Tuning a helical minibinder against an actinomycete phasin

The target is a phasin protein from Actinomycetota, or possibly one domain of it: MNSTELAPLGGAFSSNGLAQMSGSMQRQAGREIERVQAQALVADTREQGRALLTNTALQNVGALSALEQHLIQVAPIGEARYKHIVDAYAMGAAQAIQRW

The starting design is a 78-residue minibinder: SVAEEIAEALEEYGEENPDAEVLDVIRDLVESLKAQSELEDAYLDLQESGGSEESLRKLREAFDRVREVLRRRRRRAQ

A model of the two together, with the target as the first chain:
């Protein structure tokens, strides 16, 4: 909730008091609309970010797996380490996606 | 993050093995992993700030960088 003042103008005039009450209701409605719009923007941004992170993670897992296969062929002694690194990446990426 | 740690390790491997035939793949991975780490960090900042305009702007900048990385990889795959 944006911190905006609630300034009920205690008017002594019936016509001016009604106008000020109507203006106060208009300002409160405007703040509520802006709050709802901000919440929608955040939710939309999270959905876009989740899709983008997922796409990136899937492509990176694929590329890392291909690199792992290459490294096993040229430096087989490190096979267990390469597999562990790829698994650690996949686990971390899945956790990051879940936190979105 | 794990993505940043792996990017740093791959960067070091590429420097130690400059004639490796997979250097282009390593460079693309490093770029993509660093962009992913930046996106993850920007999202955490958004959560901690409760959705401030500054944190949303930073997150959009991270989106743009990740989209650019993905676009370049798709173009190279063609």
């Amino acid at each position: 909730m944006n911190s905006t003042e609630l300034a009920p103008l205690g008017g002594a005039f019936s016509s001016n008091g009604l106008a000020q009450m109507s203006g106060s209701m208009q300002r409160q409605a405007g703040r509520e609309i802006e709050r709802v719009q901000a919440q929608a923007l955040v939710a939309d941004t999270r959905e876009q970010g989740r899709a983008l992170l997922t796409n990136t993670a899937l492509q990176n897992v694929g590329a890392l797996s291909a690199l792992e296969q290459h490294l096993i062929q040229v430096a087989p002694i490190g096979e267990a380490r390469y597999k562990h690194i790829v698994d650690a990446y996949a686990m971390g990426a899945a956790q990051a996606i879940q936190r979105w | 993050s794990v993505a940043e740690e792996i990017a740093e390790a791959l960067e070091e491997y590429g420097e130690e093995n400059p004639d490796a035939e997979v250097l282009d793949v390593i460079r693309d991975l490093v770029e993509s992993l660093k962009a992913q780490s930046e996106l993850e960090d920007a999202y955490l900042d958004l959560q901690e700030s409760g959705g401030s305009e500054e944190s949303l702007r930073k997150l959009r900048e991270a989106f743009d960088r990740v989209r650019e990385v993905l676009r370049r990889r798709r173009r190279r795959a063609q």

The site is a largely helical surface. The binder's third helix runs along target T45, Q48, G49, L52 and N55. Its second helix reaches from target H70 past N60 and L53 to W100, and its first touches target I85, Y89 and L71. All structures and binding effects here are computed, not measured. Each step edits the baseline, meaning the best design so far, and edits always refer to binder residues.

We begin with L10F/V66S. L10 grazes target L64 and L67, while V66 rests on target L52. The predicted interface is far less stable, and the baseline stays. No reliable pose emerges, so there are no new contacts to read. Serine may give up useful nonpolar cover on L52, or phenylalanine may crowd its neighbours.

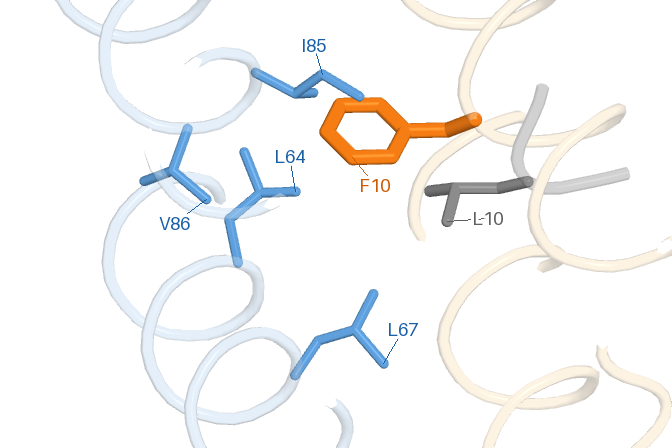
L10F near target L64, L67, I85 and V86, with the old side chain gray, the new one orange and target residues blue. In every panel, a dashed line is a polar contact in that particular model; the text goes by what most predictions agree on, which may be fewer bonds.

Next comes E4L/V22L. E4 has no consistent target contact, and V22 lies against target H70. Predicted affinity rises, and both edits carry forward. L4 still has no partner, while L22 keeps H70. Binder L33 picks up target N60, and binder Y13 loses target L71. Leucine's longer reach may suit the histidine ring, though E4L could be helping indirectly.

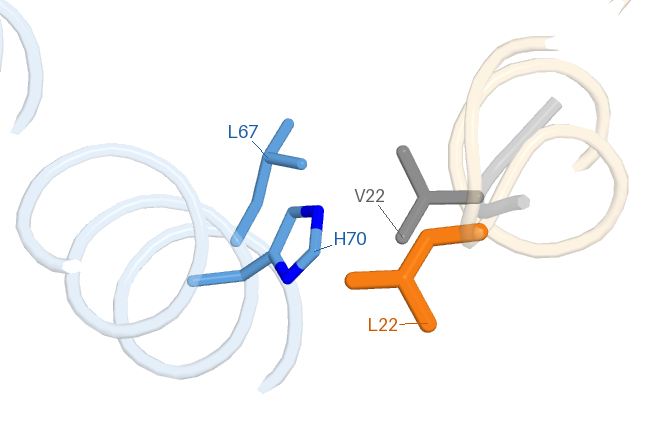
V22L beside target L67 and H70.

S32T/L39W changes a serine hydrogen-bonded to target N60 and a leucine lying against target L53 and W100. The variant is predicted to bind worse and is dropped. T32 only brushes target T56 and N60, without the hydrogen bond. W39 keeps the leucine's partners and adds target G49, but binder L33 loses N60. The missing bond or the indole's bulk could be responsible.

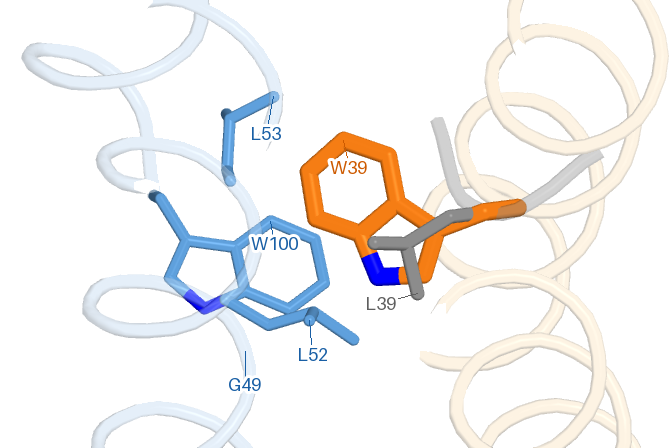
L39W among target G49, L52, L53 and W100.

In L56H/R67H, the original leucine covers target L41, V42 and T45, and the arginine hydrogen-bonds to target Q48 while leaning on L52. Modelled binding is weaker than the baseline's, so neither edit stays. H56 makes no lasting contact, and H67 keeps L52 without the bond. A polar ring is probably a poor substitute for leucine on that mostly nonpolar patch.

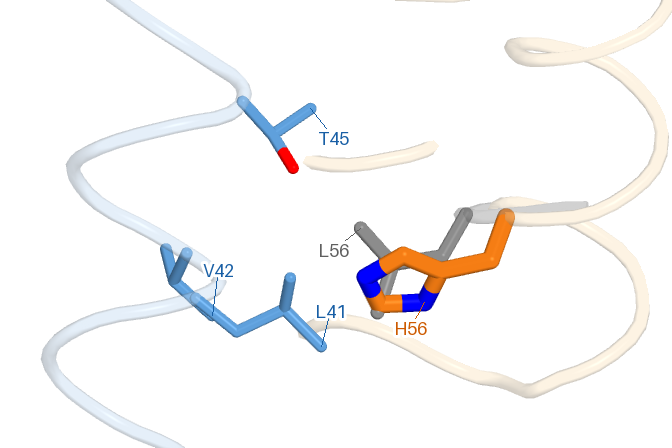
L56H with target L41, V42 and T45.

A3G/E21A/F63Y follows. A3 skims target Y89, E21 touches target H70, and F63 spreads over target T45, Q48, G49 and L52. Together the edits severely impair predicted binding and are discarded. G3 still skims Y89, A21 lets go of H70, and Y63 holds only Q48 and L52. Binder L56 also loses T45. The added hydroxyl may not fit this close approach, although glycine could also loosen the first helix.

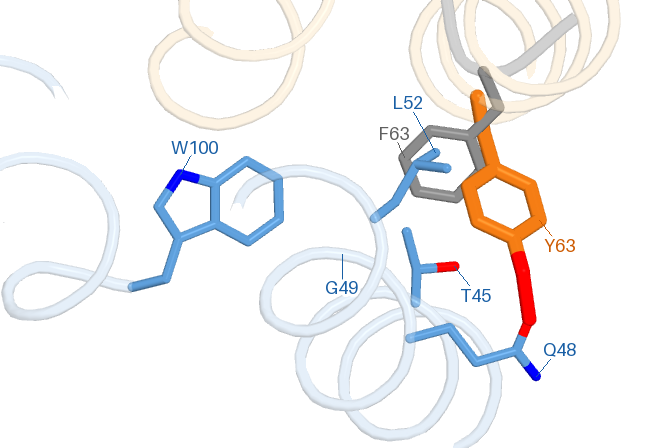
F63Y against target T45, Q48, G49, L52 and W100.

L33V alone alters a leucine seated against target N60 and Y89. Computed binding deteriorates sharply, and leucine stays. V33 scarcely reaches either partner. Binder Y13 regains target L71, but binder V2, E21 and I26 lose target Y89, H70 and L67, respectively. As this is a single edit, the cost belongs to position 33. The shorter, beta-branched side chain probably underfills the space and unsettles the surrounding packing.

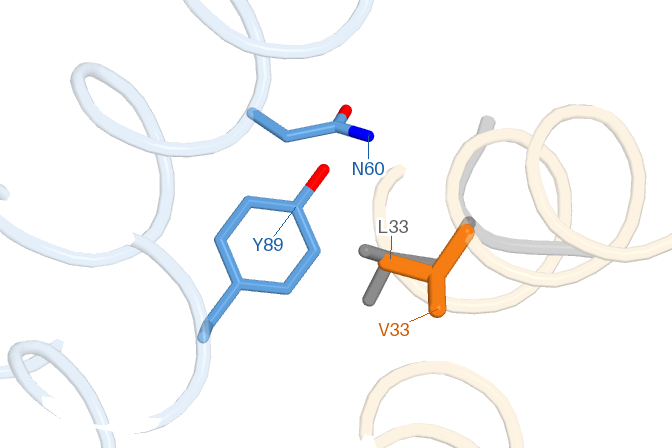
L33V beside target N60 and Y89.

The next step is I26T/L56V/R67E. I26 contacts target L67, L56 covers target L41, V42 and T45, and R67 meets target Q48 and L52. The modelled interface is less stable, leaving the baseline in place. T26 hardly reaches L67, V56 retains only L41, and E67 keeps L52 but loses the Q48 hydrogen bond. Both replacements for L56 have shed contacts, which suggests its reach matters, though neither was tested alone.

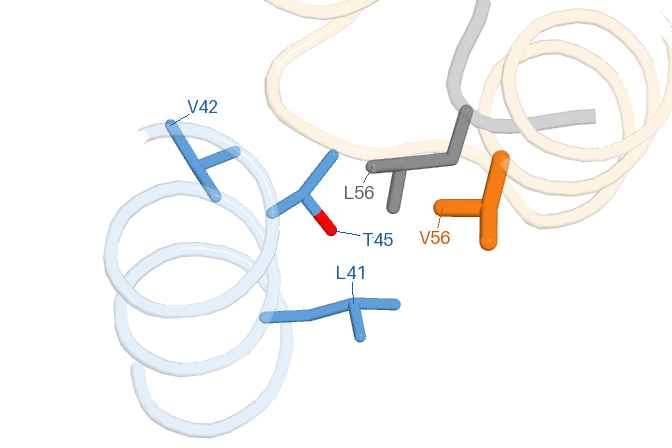
L56V with target L41, V42 and T45.

With L22H/L39A/R73E we change the leucine on target H70, the leucine on target L53 and W100, and an arginine that lies along target Q59 and hydrogen-bonds to N60. Predicted affinity falls steeply, and the set is dropped. H22 still meets H70, A39 merely grazes W100, and E73 keeps Q59 without the bond. Binder L33 also loses N60. Thinner nonpolar cover and fewer links to N60 plausibly combine.

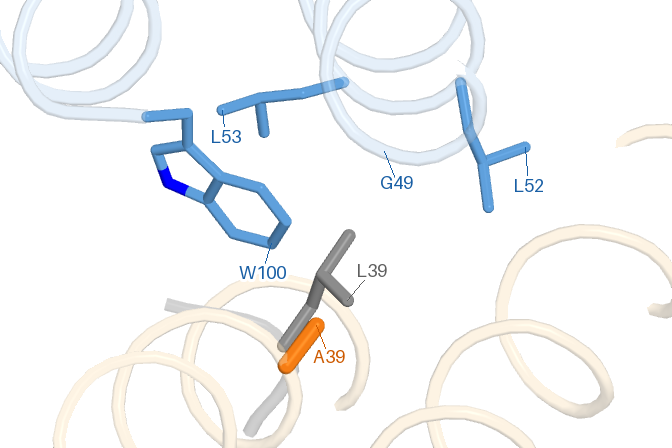
L39A among target G49, L52, L53 and W100.

F63M, on its own, replaces the ring over target T45, Q48, G49 and L52. This variant is predicted to bind better and becomes the baseline. M63 keeps all those partners, while binder L59 gains target W100 and binder Y43 hydrogen-bonds to the W100 backbone. Flexible methionine may follow the surface around G49 better than either aromatic ring, letting its neighbours settle closer.

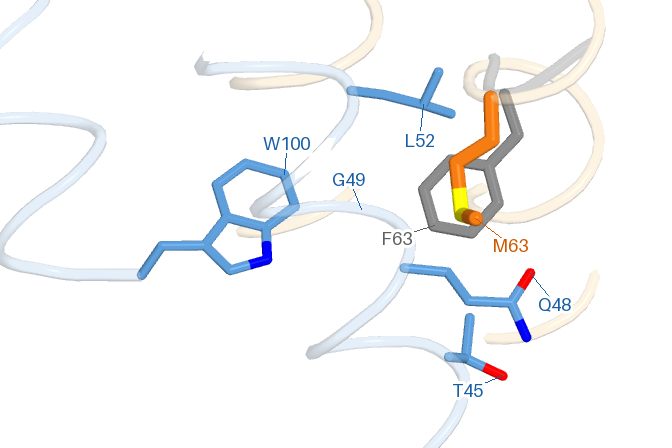
F63M against target T45, Q48, G49, L52 and W100.

D24A removes a charge from a residue with no regular target contact. Predicted binding is on par with the baseline, which is retained. A24 has no partner either. Binder E40 gains target A96, while binder E21 and I26 lose target H70 and L67, so modest contact shifts evidently need not change the outcome.

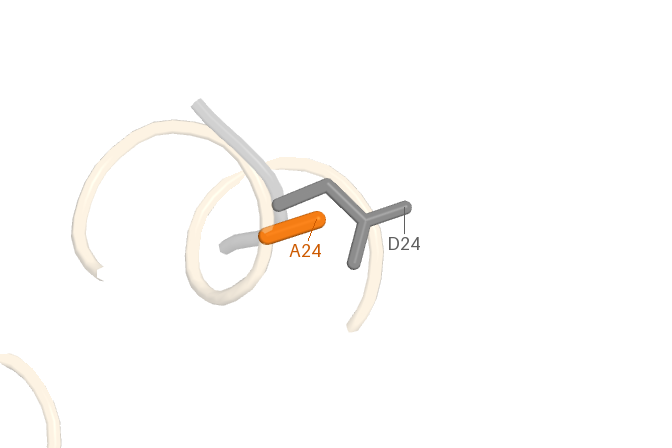
D24A, with no target residue near enough to draw.

Then comes V2A/Y43I/R60K. V2 brushes target A88 and Y89, and R60 brushes target L41 and T45. Y43 lies against target R46 and W100, hydrogen-bonding to R46 and the W100 backbone. The edits impair modelled binding and are left behind. A2 loses contact, K60 only skims T45, and I43 shifts to target G49, R50 and L53. Binder L39 and L59 both lose W100. Isoleucine cannot make tyrosine's side-chain hydrogen bonds, a likely but unisolated cause.

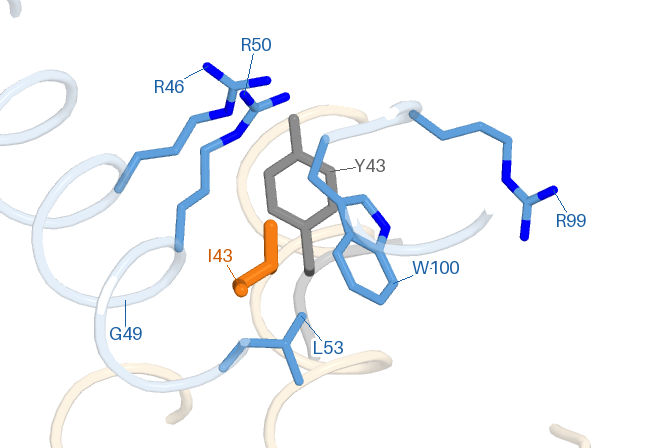
Y43I among target R46, G49, R50, L53, R99 and W100.

In I6V/A9I/V25F, I6 starts against target I85 and Y89, while A9 and V25 have no consistent partners. Computed binding improves, and the whole set enters the baseline. V6 keeps its partners and adds target L64, I9 brushes I85, and F25 reaches target A63. Binder V2, Q36 and L39 gain target G92, T56 and L52, respectively, though binder E21 loses H70. The nonpolar footprint seems to broaden, but no single edit can take the credit.

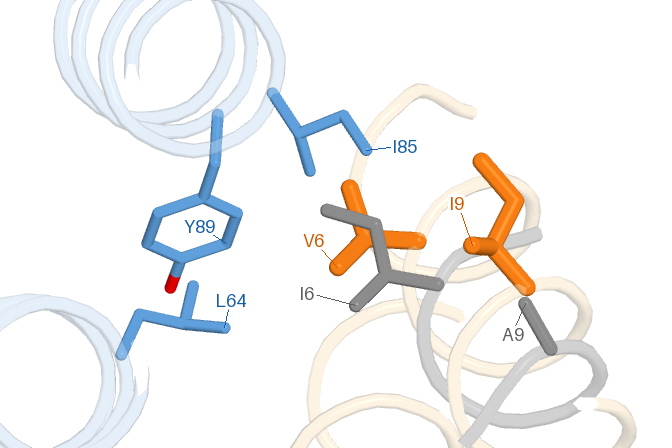
I6V and A9I near target L64, I85 and Y89.

R67E/L70R changes the arginine on target Q48 and L52 and a leucine spanning target N55, T56 and Q59. The predicted interface is about as stable as before, and the baseline stands. Both new side chains rest on L52, with the Q48 hydrogen bond and the leucine's former contacts gone. The contacts do not explain this tolerance. Still, the Q48 bond looks dispensable here, which cautions against blaming it for earlier losses.

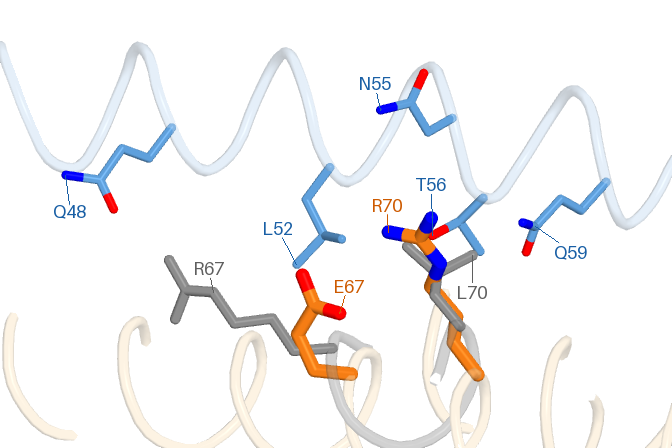
L70R and R67E with target Q48, L52, N55, T56 and Q59.

For L39F/E40D, the leucine begins on target L52, L53 and W100, and the glutamate on target A96. Expected affinity falls, so both edits are dropped. F39 adds target G49, but D40 only grazes A96 and its surroundings, and binder V2 and V6 lose target Y89. As with tryptophan, a ring at 39 touches more without a predicted benefit. It may nudge the binder out of position, or aspartate may simply be too short.

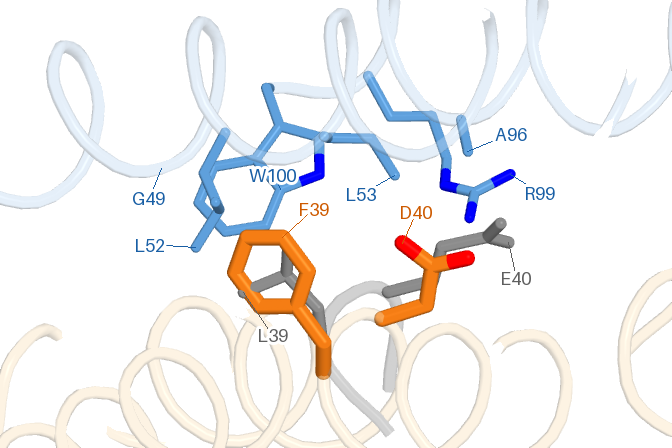
L39F and E40D among target G49, L52, L53, A96, R99 and W100.

I26V/Q36R/V66S is next. I26 now has no steady partner, and V66 rests on target L52 and T56. Q36 lies against target L53, T56 and Y89 and hydrogen-bonds to N60 and Y89. The variant is predicted to bind far worse and is set aside. It yields no trustworthy pose. Arginine may be too long and too charged for glutamine's enclosed position, but V66S also appeared in the earlier variant without a pose and is equally suspect.

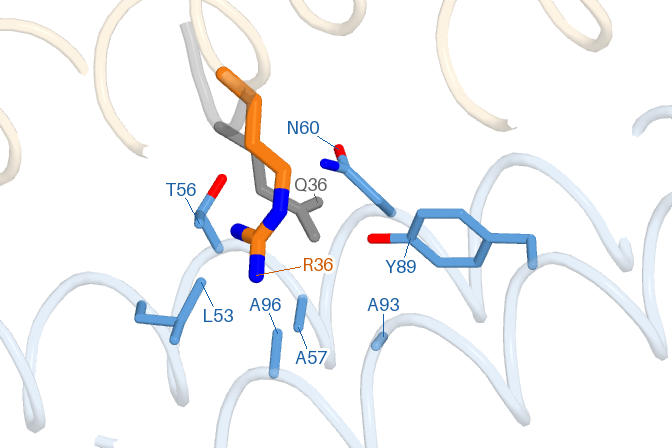
Q36R, laid onto the earlier design's pose, among target L53, T56, A57, N60, Y89, A93 and A96.

L33I/R73L edits the leucine against target N60 and Y89 and the arginine that touches target Q59 and hydrogen-bonds to N60. Modelled binding is much weaker than the baseline's, and neither edit is kept. Again the pose is too uncertain to read. Isoleucine shares valine's beta branch, so position 33 may need leucine's shape as well as its size. Leucine at 73 also cannot replace arginine's hydrogen bond, which clouds the attribution.

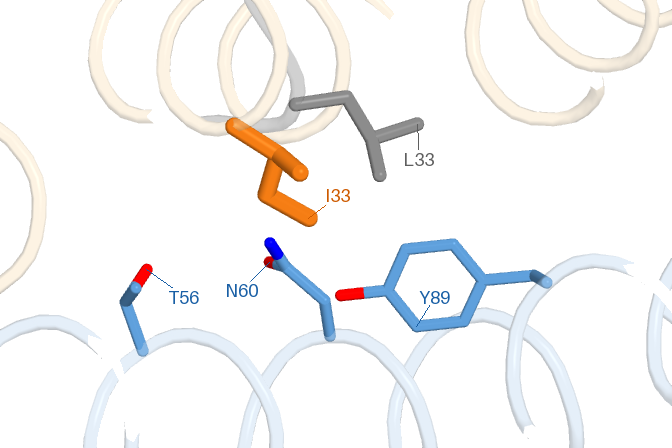
L33I, laid onto the earlier design's pose, beside target T56, N60 and Y89.

R65K swaps a residue that makes no lasting target contact. It has essentially no effect on predicted binding, and the baseline is unchanged. K65 likewise has no partner, as one might expect of a charge-preserving swap outside the interface.

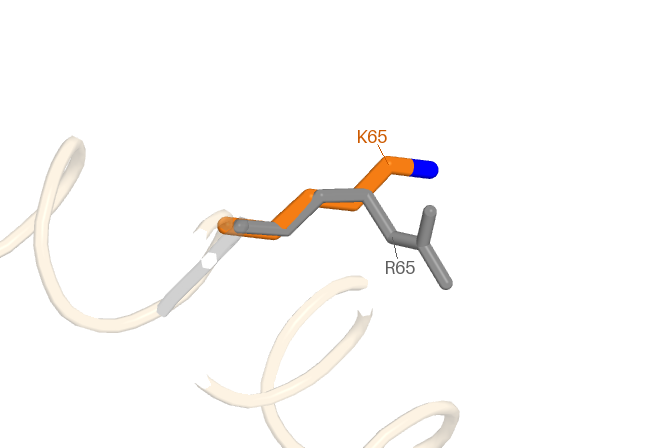
R65K, with no target residue close enough to draw.

L10R/L39V changes the leucine grazing target L64 and L67 and the leucine on target L52, L53 and W100. Computed binding holds roughly steady, so the baseline remains. R10 has no regular contact, and V39 keeps only W100. Binder V6 loses target L64 and I85, while binder E5 gains I85 and binder I9 gains target L71 and Y82. This repacking may offset the losses, so leucine does not seem strictly required at 39.

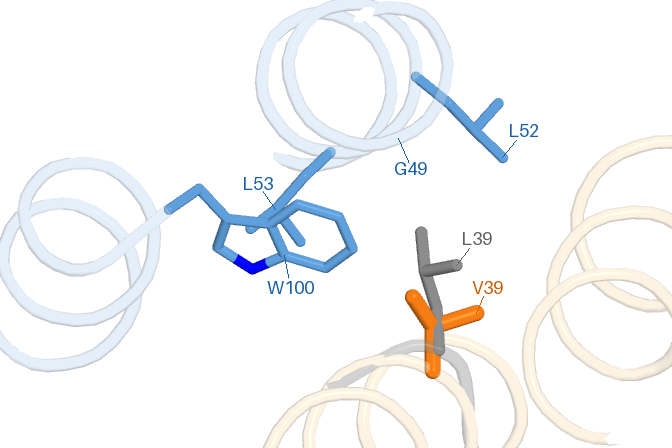
L39V among target G49, L52, L53 and W100.

The best design overall carries E4L/I6V/A9I/V22L/V25F/F63M. It is predicted to bind far better than the start, with a confidently modelled interface: SVALEVAEILEEYGEENPDAELLDFIRDLVESLKAQSELEDAYLDLQESGGSEESLRKLREAMDRVREVLRRRRRRAQ

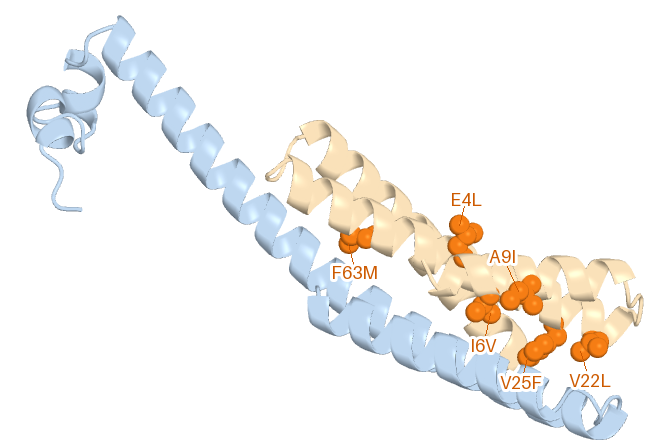
The whole final complex, with the target pale blue, the binder pale orange and side chains that differ from the start as orange spheres.

The predictions favor a long nonpolar interface with a polar centre at target N60. The clearest preferences come from single edits: leucine at binder 33, against target N60 and Y89, and flexible methionine at binder 63, across target T45, Q48, G49 and L52. Grouped edits give softer support for keeping the hydrogen bonds from binder S32, Q36 and R73 to N60, and from binder Y43 to target R46 and the W100 backbone.

Around these, the models favor aliphatic side chains on the binder: leucine at 56 for target L41, V42 and T45, valine at 66 for target L52, and leucine or perhaps valine at 39 for target W100. Binder V6, I9, L22 and F25 accompany predicted gains along target I85, Y89, H70 and A63. Binder positions 24 and 65 tolerate the swaps tried, as do 67 and 70 when changed together. The predictions argue against beta branching at 33 and, less directly, against rings or alanine at 39, tyrosine at 63, serine at 66, and edits that strip hydrogen bonds from target N60.